The site on 6-carboxy-5,6,7,8-tetrahydropterin synthase from Planctomycetota posed a problem of mixed chemistry. Its largely helical surface set nonpolar residues among arginines and glutamates, so a binder had to cover greasy patches while accommodating charges of both signs. All structures and outcomes described here were predicted by computer, and none was measured.

Target sequence: MEAGQMDHVLVSQQYEFSAAHRLHVPSLSDEQNRQTFGKCNNPSGHGHNYRLEVTVRSPLDTSGRIASVEQIDELVDRVITERFDHKHLNRDTEEFADINPSVEHIAKVIYDLLIEPVAAIGLSMACVRVWETGKTVCTYRG

Starting nanobody (VHH): QVQLVESGGGLVQPGRSLRLSCAASGYTRRIYYMAWYRQAPGKQRELVASIVVDVIINYADSVKGRFTISRDNGKNTVYLQMNSLKPEDTAVYYCNVGYRSYWGQGTQVTVSS

The two are predicted to dock like this:
Amino acid sequence: MEAGQMDHVLVSQQYEFSAAHRLHVPSLSDEQNRQTFGKCNNPSGHGHNYRLEVTVRSPLDTSGRIASVEQIDELVDRVITERFDHKHLNRDTEEFADINPSVEHIAKVIYDLLIEPVAAIGLSMACVRVWETGKTVCTYRG
Amino acid sequence: QVQLVESGGGLVQPGRSLRLSCAASGYTRRIYYMAWYRQAPGKQRELVASIVVDVIINYADSVKGRFTISRDNGKNTVYLQMNSLKPEDTAVYYCNVGYRSYWGQGTQVTVSS
Repeated sequence: MEAGQMDHVLVSQQYEFSAAHRLHVPSLSDEQNRQTFGKCNNPSGHGHNYRLEVTVRSPLDTSGRIASVEQIDELVDRVITERFDHKHLNRDTEEFADINPSVEHIAKVIYDLLIEPVAAIGLSMACVRVWETGKTVCTYRG
Repeated sequence: QVQLVESGGGLVQPGRSLRLSCAASGYTRRIYYMAWYRQAPGKQRELVASIVVDVIINYADSVKGRFTISRDNGKNTVYLQMNSLKPEDTAVYYCNVGYRSYWGQGTQVTVSS
């Protein structure tokens, strides 16, 4: 019986950051890498303006406890934006030293980085969405 | 494996100060949550202070204004400065890192009146 369980809402906030990356698999030939990743295989890197949407699950109660969007923004800024914005993901971050920074991996890494700090303020991660272009979005739900 | 080493406990007179330290090793990539809990004999373990990403800080009501939590991210170390100690602060103090993931062995603080 779920009668005693508190209702929840989803709260989403949107952010932007800019980063460069290279998509490359060492076990593939140079030609295979170029065919697979196109412009993103450029050895000098390739830049994107990423849009990020972070969705958390918040308890809904009448005692004044609500999701603090200010706290969510502060966590995302300190954990995600400061880490990735204006960076070369492959060269400047630990998270992508050994993982291709594809939009799929970026979404997963962002989700995983936020689990602990979001839980610590009484919320839980629902999903992360990352746009690499205006049309294509990757959603990672855990 | 992650290891937590607490230090700074001891026996002190009421009104005096102690500074607890907890150093985390075992190379978690990033530690966003660090906290101090305490457990007095016959009582449940309770949160004393927590710090999330060095900007979101919480204190138990019984210690507000007397205790200060801080961290040194370069050393993965969390501190608890305990001023104006009272006999009611007597407990084993535990370091917690990674939001309930890792716990220290505890350090005894005794405030004798």

Residues are numbered sequentially along each chain, not by an antibody scheme. Each design was made from, and compared with, the reference, meaning the best design so far. At first this was the starting nanobody.

## Design 1: Y32D and V55R

Together, Y32D and V55R were predicted to destabilize the complex greatly. In CDR1, Tyr32 had rested on target Val79 and Pro117 and hydrogen-bonded to Arg83, while Val55 in CDR2 lay against target Glu74 and Arg78. The variant could not be placed reliably. Charge beside a nonpolar patch may have been costly, but either swap could have been responsible.

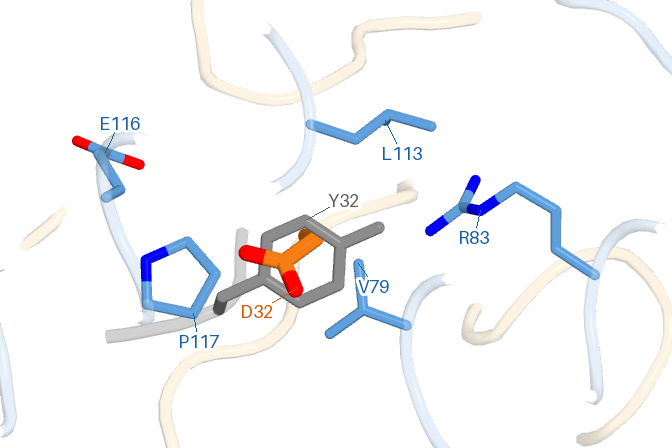
Y32D near target Val79, Arg83 and Pro117, with the old side chain gray, the new one orange and target residues blue. Each close-up shows one of several predicted models, with close polar atoms joined by dashes; some don't hold up in repeat predictions, and the text doesn't count them.

## Design 2: I56V

With I56V, predicted binding was sharply reduced. Ile56 in CDR2 had nestled against target Gln71, Leu75 and Ile121, and no dependable binding mode emerged with valine. Valine is just one carbon smaller, which suggests that isoleucine's full reach mattered.

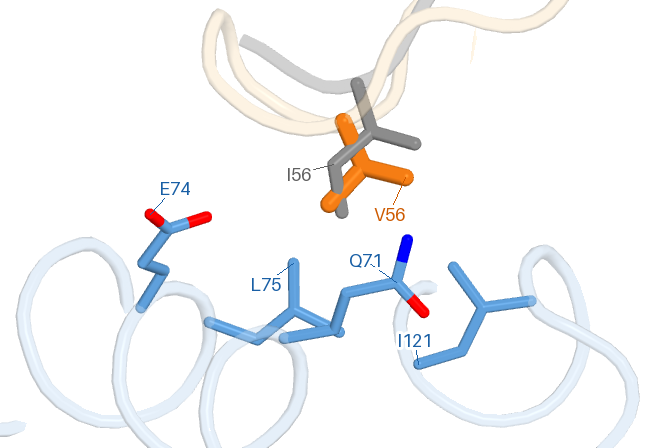
I56V beside target Gln71, Leu75 and Ile121.

## Design 3: V52A and G98L

The pair V52A and G98L came out far behind in the prediction. Val52 in CDR2 had covered target Pro117 and Ala120, and Gly98 in CDR3 had only grazed target Glu116. Alanine may have left a gap, or leucine may have crowded its loop, but the new arrangement was too uncertain to tell.

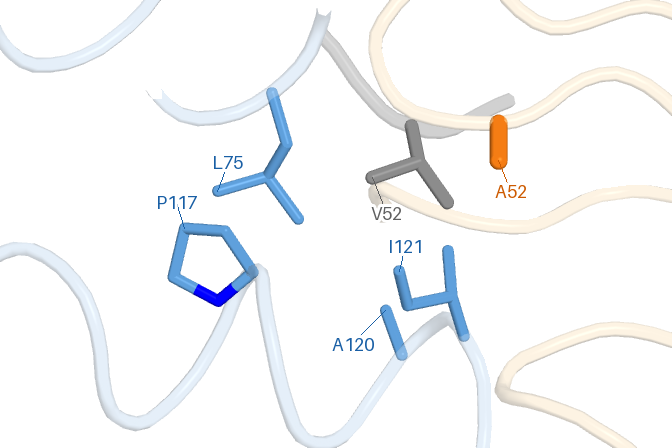
V52A with target Leu75, Pro117, Ala120 and Ile121.

## Design 4: Y33F, V52L and D54L

Combining Y33F, V52L and D54L was expected to hurt binding badly. Binder Tyr33 had contacted target Glu116 and Ala120, and binder Asp54 had formed a salt bridge with target Arg78. The swaps removed a hydroxyl and that bridging charge while enlarging binder residue 52. No convincing pose resulted, and their effects could not be separated.

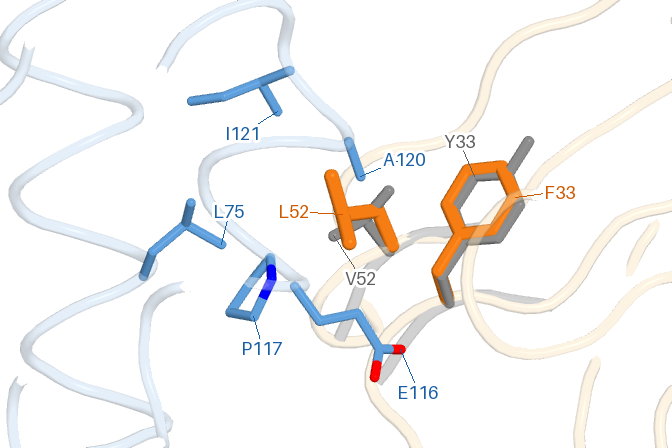
V52L and Y33F laid onto the reference pose, near target Glu116, Pro117 and Ala120.

## Design 5: Y33D and V55I

Predicted binding was reduced by Y33D with V55I. Binder Asp33 kept tyrosine's contact with target Ala120 but brought a negative charge close to Glu116, a plausible source of repulsion. Binder Ile55 touched target Glu74 but no longer Arg78. Among other shifts, binder Ser101 gained a hydrogen bond to target Glu116, and binder Arg30 lost its salt bridge to target Glu95.

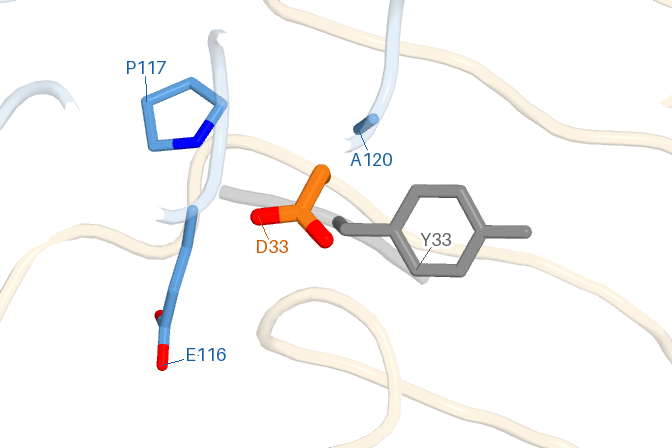
Y33D next to target Glu116, Pro117 and Ala120.

## Design 6: R30N and Y32R

R30N and Y32R put the design far behind in the prediction. Binder Arg30 had paired with target Glu95 while lying near Arg83. Asparagine gave up that charge, and binder Arg32 replaced an aromatic ring with a cation that might also repel target Arg83. Without a trustworthy pose, this remained conjecture.

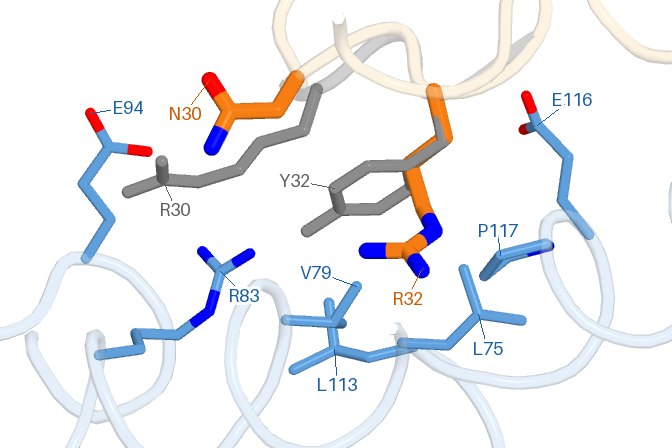
Y32R and R30N overlaid on the reference pose, with target Val79, Arg83 and Pro117.

## Design 7: I56N

The single swap I56N was predicted to destabilize the complex severely, and the binder's placement became uncertain. Asparagine is close to isoleucine in size, but its amide prefers water or hydrogen-bond partners to the hydrocarbon of target Leu75 and Ile121. Taken with I56V, this suggested a need for both bulk and nonpolar character.

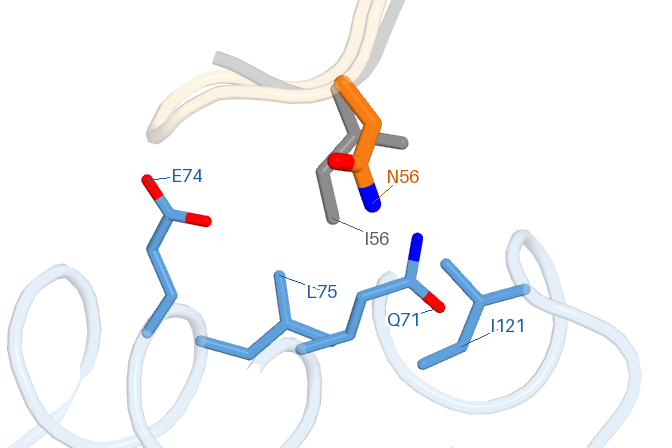
I56N laid onto the reference pose beside target Gln71, Leu75 and Ile121.

## Design 8: Y99L

Y99L improved predicted binding. In CDR3, Leu99 lay against target Ala119 and Ala120 just as tyrosine had, while binder Val53 eased away from target Val79. The contacts did not explain the gain, although a compact aliphatic side chain may suit two alanines better than a phenol ring does. This design became the reference.

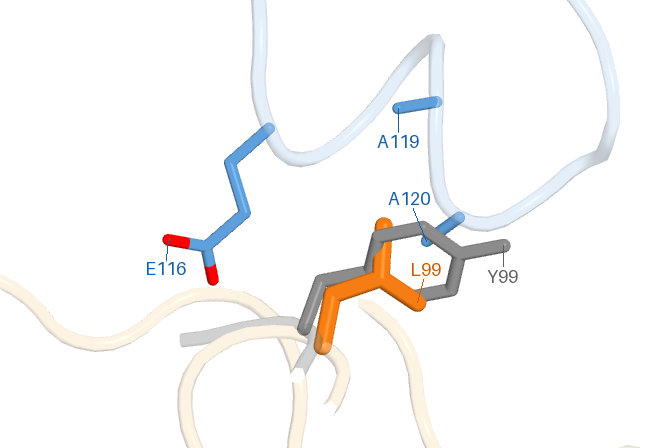
Y99L with target Glu116, Ala119 and Ala120.

## Design 9: Y32P and V55L

Adding Y32P and V55L was expected to hurt binding greatly. Besides its ring contacts, binder Tyr32 had made a backbone hydrogen bond to target Glu116. Proline lacks an amide hydrogen and restricts the backbone, so it may have distorted CDR1. Leucine also replaced the valine against target Arg78, and no reliable pose was available to distinguish the effects.

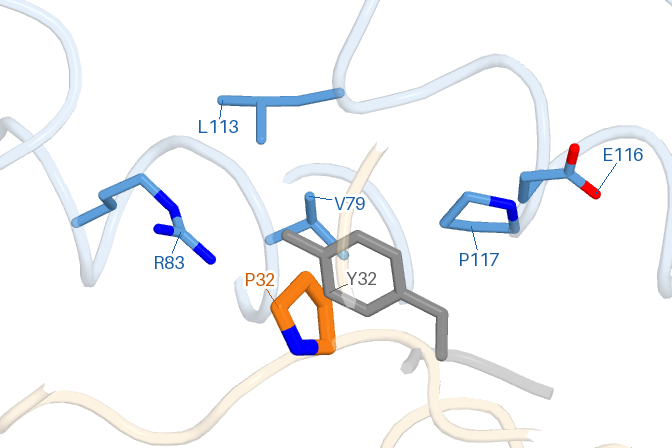
Y32P among target Val79, Arg83, Glu116 and Pro117.

## Design 10: D54G and G98N

After D54G and G98N, predicted binding was much reduced. Glycine could not reproduce binder Asp54's salt bridge to target Arg78, and asparagine added a side chain where binder Gly98 had skimmed target Glu116. Either might have mattered, since the variant's own contacts were unresolved.

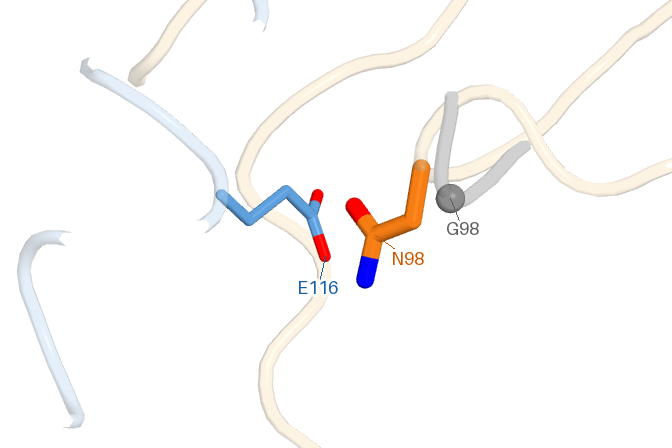
G98N superimposed on the reference pose near target Glu116.

## Design 11: R30I and V53A

The design with R30I and V53A came out ahead in the prediction. In the reference, binder Arg30 had bridged to target Glu94 but sat near the like charge of Arg83. Isoleucine only brushed target Arg83 and Glu95, so relief of repulsion may have outweighed the lost bridge. Binder Ala53, like valine before it, made only light contact, and binder Val55 regained contact with target Glu74. Neither swap was tested alone, and both joined Y99L in the reference.

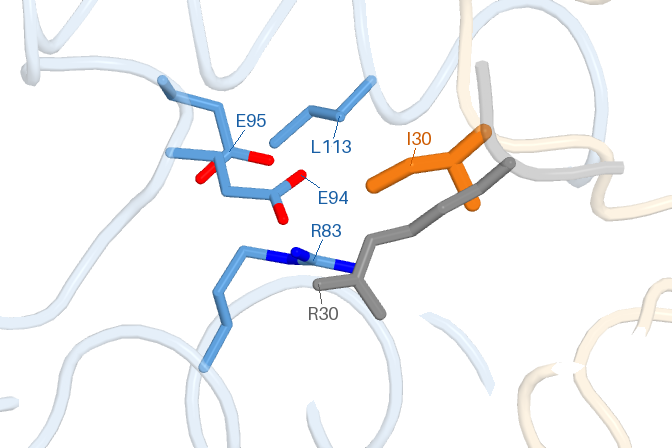
R30I near target Arg83, Glu94 and Glu95.

## Design 12: Y32F, V52I and R100N

Y32F, V52I and R100N were together predicted to stabilize the complex. Binder Phe32 lost tyrosine's hydrogen bond to target Arg83, but kept the backbone bond to Glu116 and added Leu113 to its contacts with Val79 and Pro117. Binder Ile52 covered target Pro117 and Ala120 as valine had, and binder position 100 made no lasting contact before or after. Elsewhere, binder Arg29 gained a salt bridge to target Glu116. Better nonpolar packing may have contributed, though no swap could be credited alone. All three entered the reference.

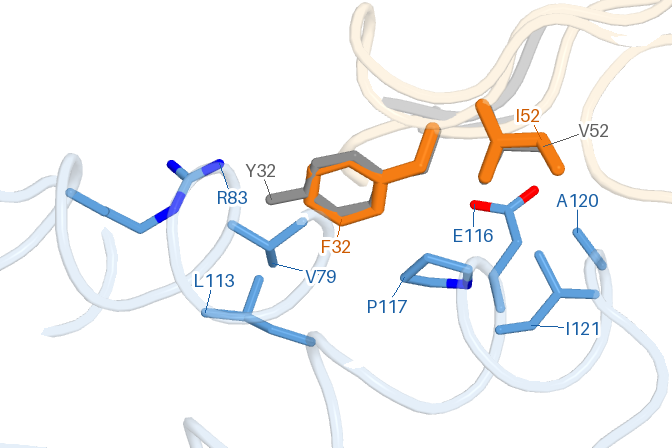
Y32F and V52I with target Val79, Leu113, Pro117 and Ala120.

## Design 13: I52L

I52L fell far behind in the prediction. Binder Leu52 retained the contacts with target Pro117 and Ala120 and even reached Leu75, so lost contacts were no explanation. Valine and isoleucine both branch at the beta carbon, and that shape may have fitted better here.

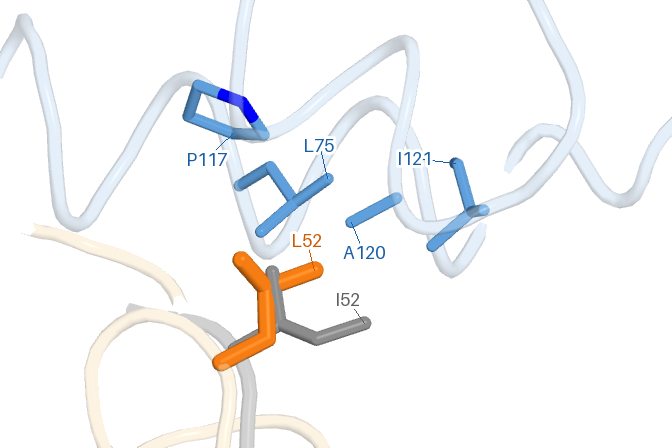
I52L beside target Leu75, Pro117 and Ala120.

## Design 14: L99Q

L99Q strongly reduced predicted binding. Binder Gln99 still met target Ala120 but lost Ala119, which both leucine and tyrosine had covered. A polar amide was probably a poor partner for these methyl groups.

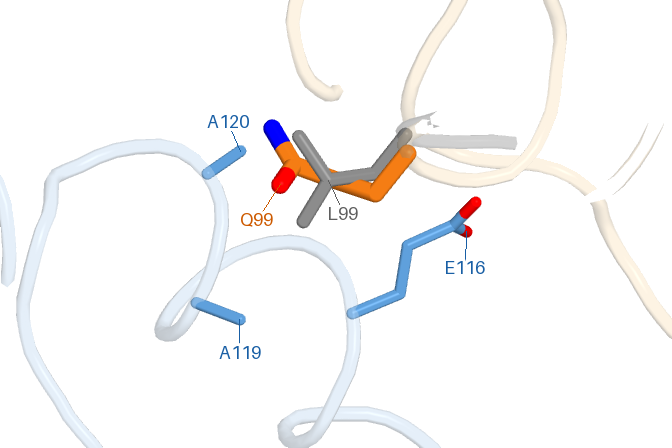
L99Q next to target Glu116, Ala119 and Ala120.

## Design 15: Y33F and G98Y

Y33F with G98Y was expected to hurt binding severely. Binder Tyr33 had leaned on target Glu116 and Ala120, with binder Gly98 at the fringe of that glutamate. The variant had no well-defined pose, and either the missing hydroxyl or the bulky new ring could have been the cause.

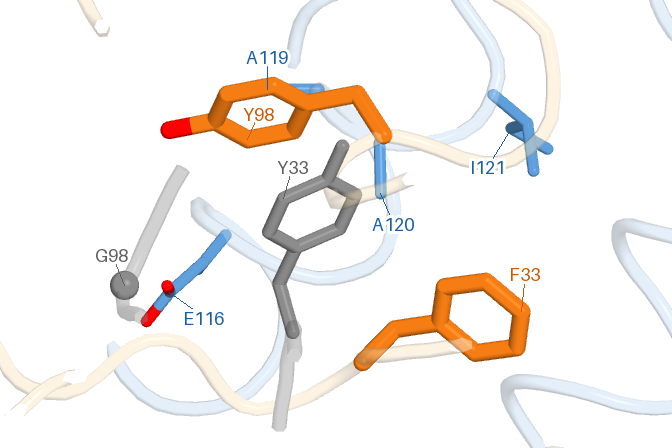
Y33F and G98Y near target Glu116, Ala119 and Ala120.

## The resulting nanobody

Design 12 was the best overall and came out far ahead of the start in the prediction. It carried R30I, Y32F, V52I, V53A, Y99L and R100N.

Final sequence: QVQLVESGGGLVQPGRSLRLSCAASGYTRIIFYMAWYRQAPGKQRELVASIIADVIINYADSVKGRFTISRDNGKNTVYLQMNSLKPEDTAVYYCNVGLNSYWGQGTQVTVSS

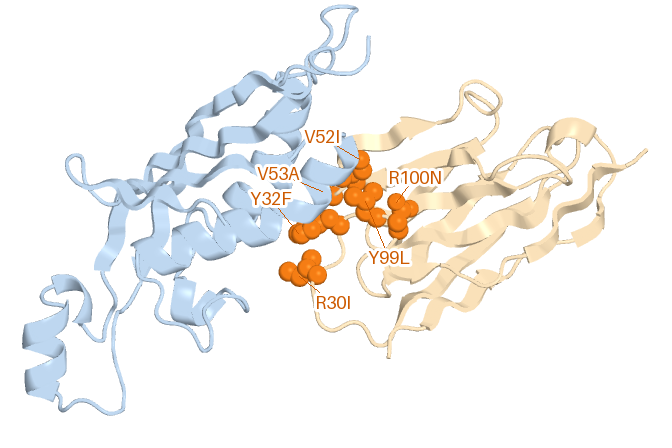
The whole final complex, with the target pale blue, the binder pale orange and side chains that differ from the start as orange spheres.

## What this target wants

The predictions favored closely fitted nonpolar side chains at four binder positions. These were an aromatic ring at 32 against target Val79, Leu113 and Pro117; a beta-branched residue at 52 over Pro117 and Ala120; isoleucine at 56 against Gln71, Leu75 and Ile121; and leucine at 99 on Ala119 and Ala120. Binder Tyr33 and Val55 extended the packing, while binder Asp54 and Arg29 paired with target Arg78 and Glu116, respectively.

The clearest things to avoid, each predicted from a single swap, were a shorter or polar side chain at binder position 56, leucine at 52 and glutamine at 99. Combined swaps argued more tentatively for keeping binder Tyr33, Asp54 and Gly98, avoiding charge or proline at 32, and holding positive charge away from target Arg83.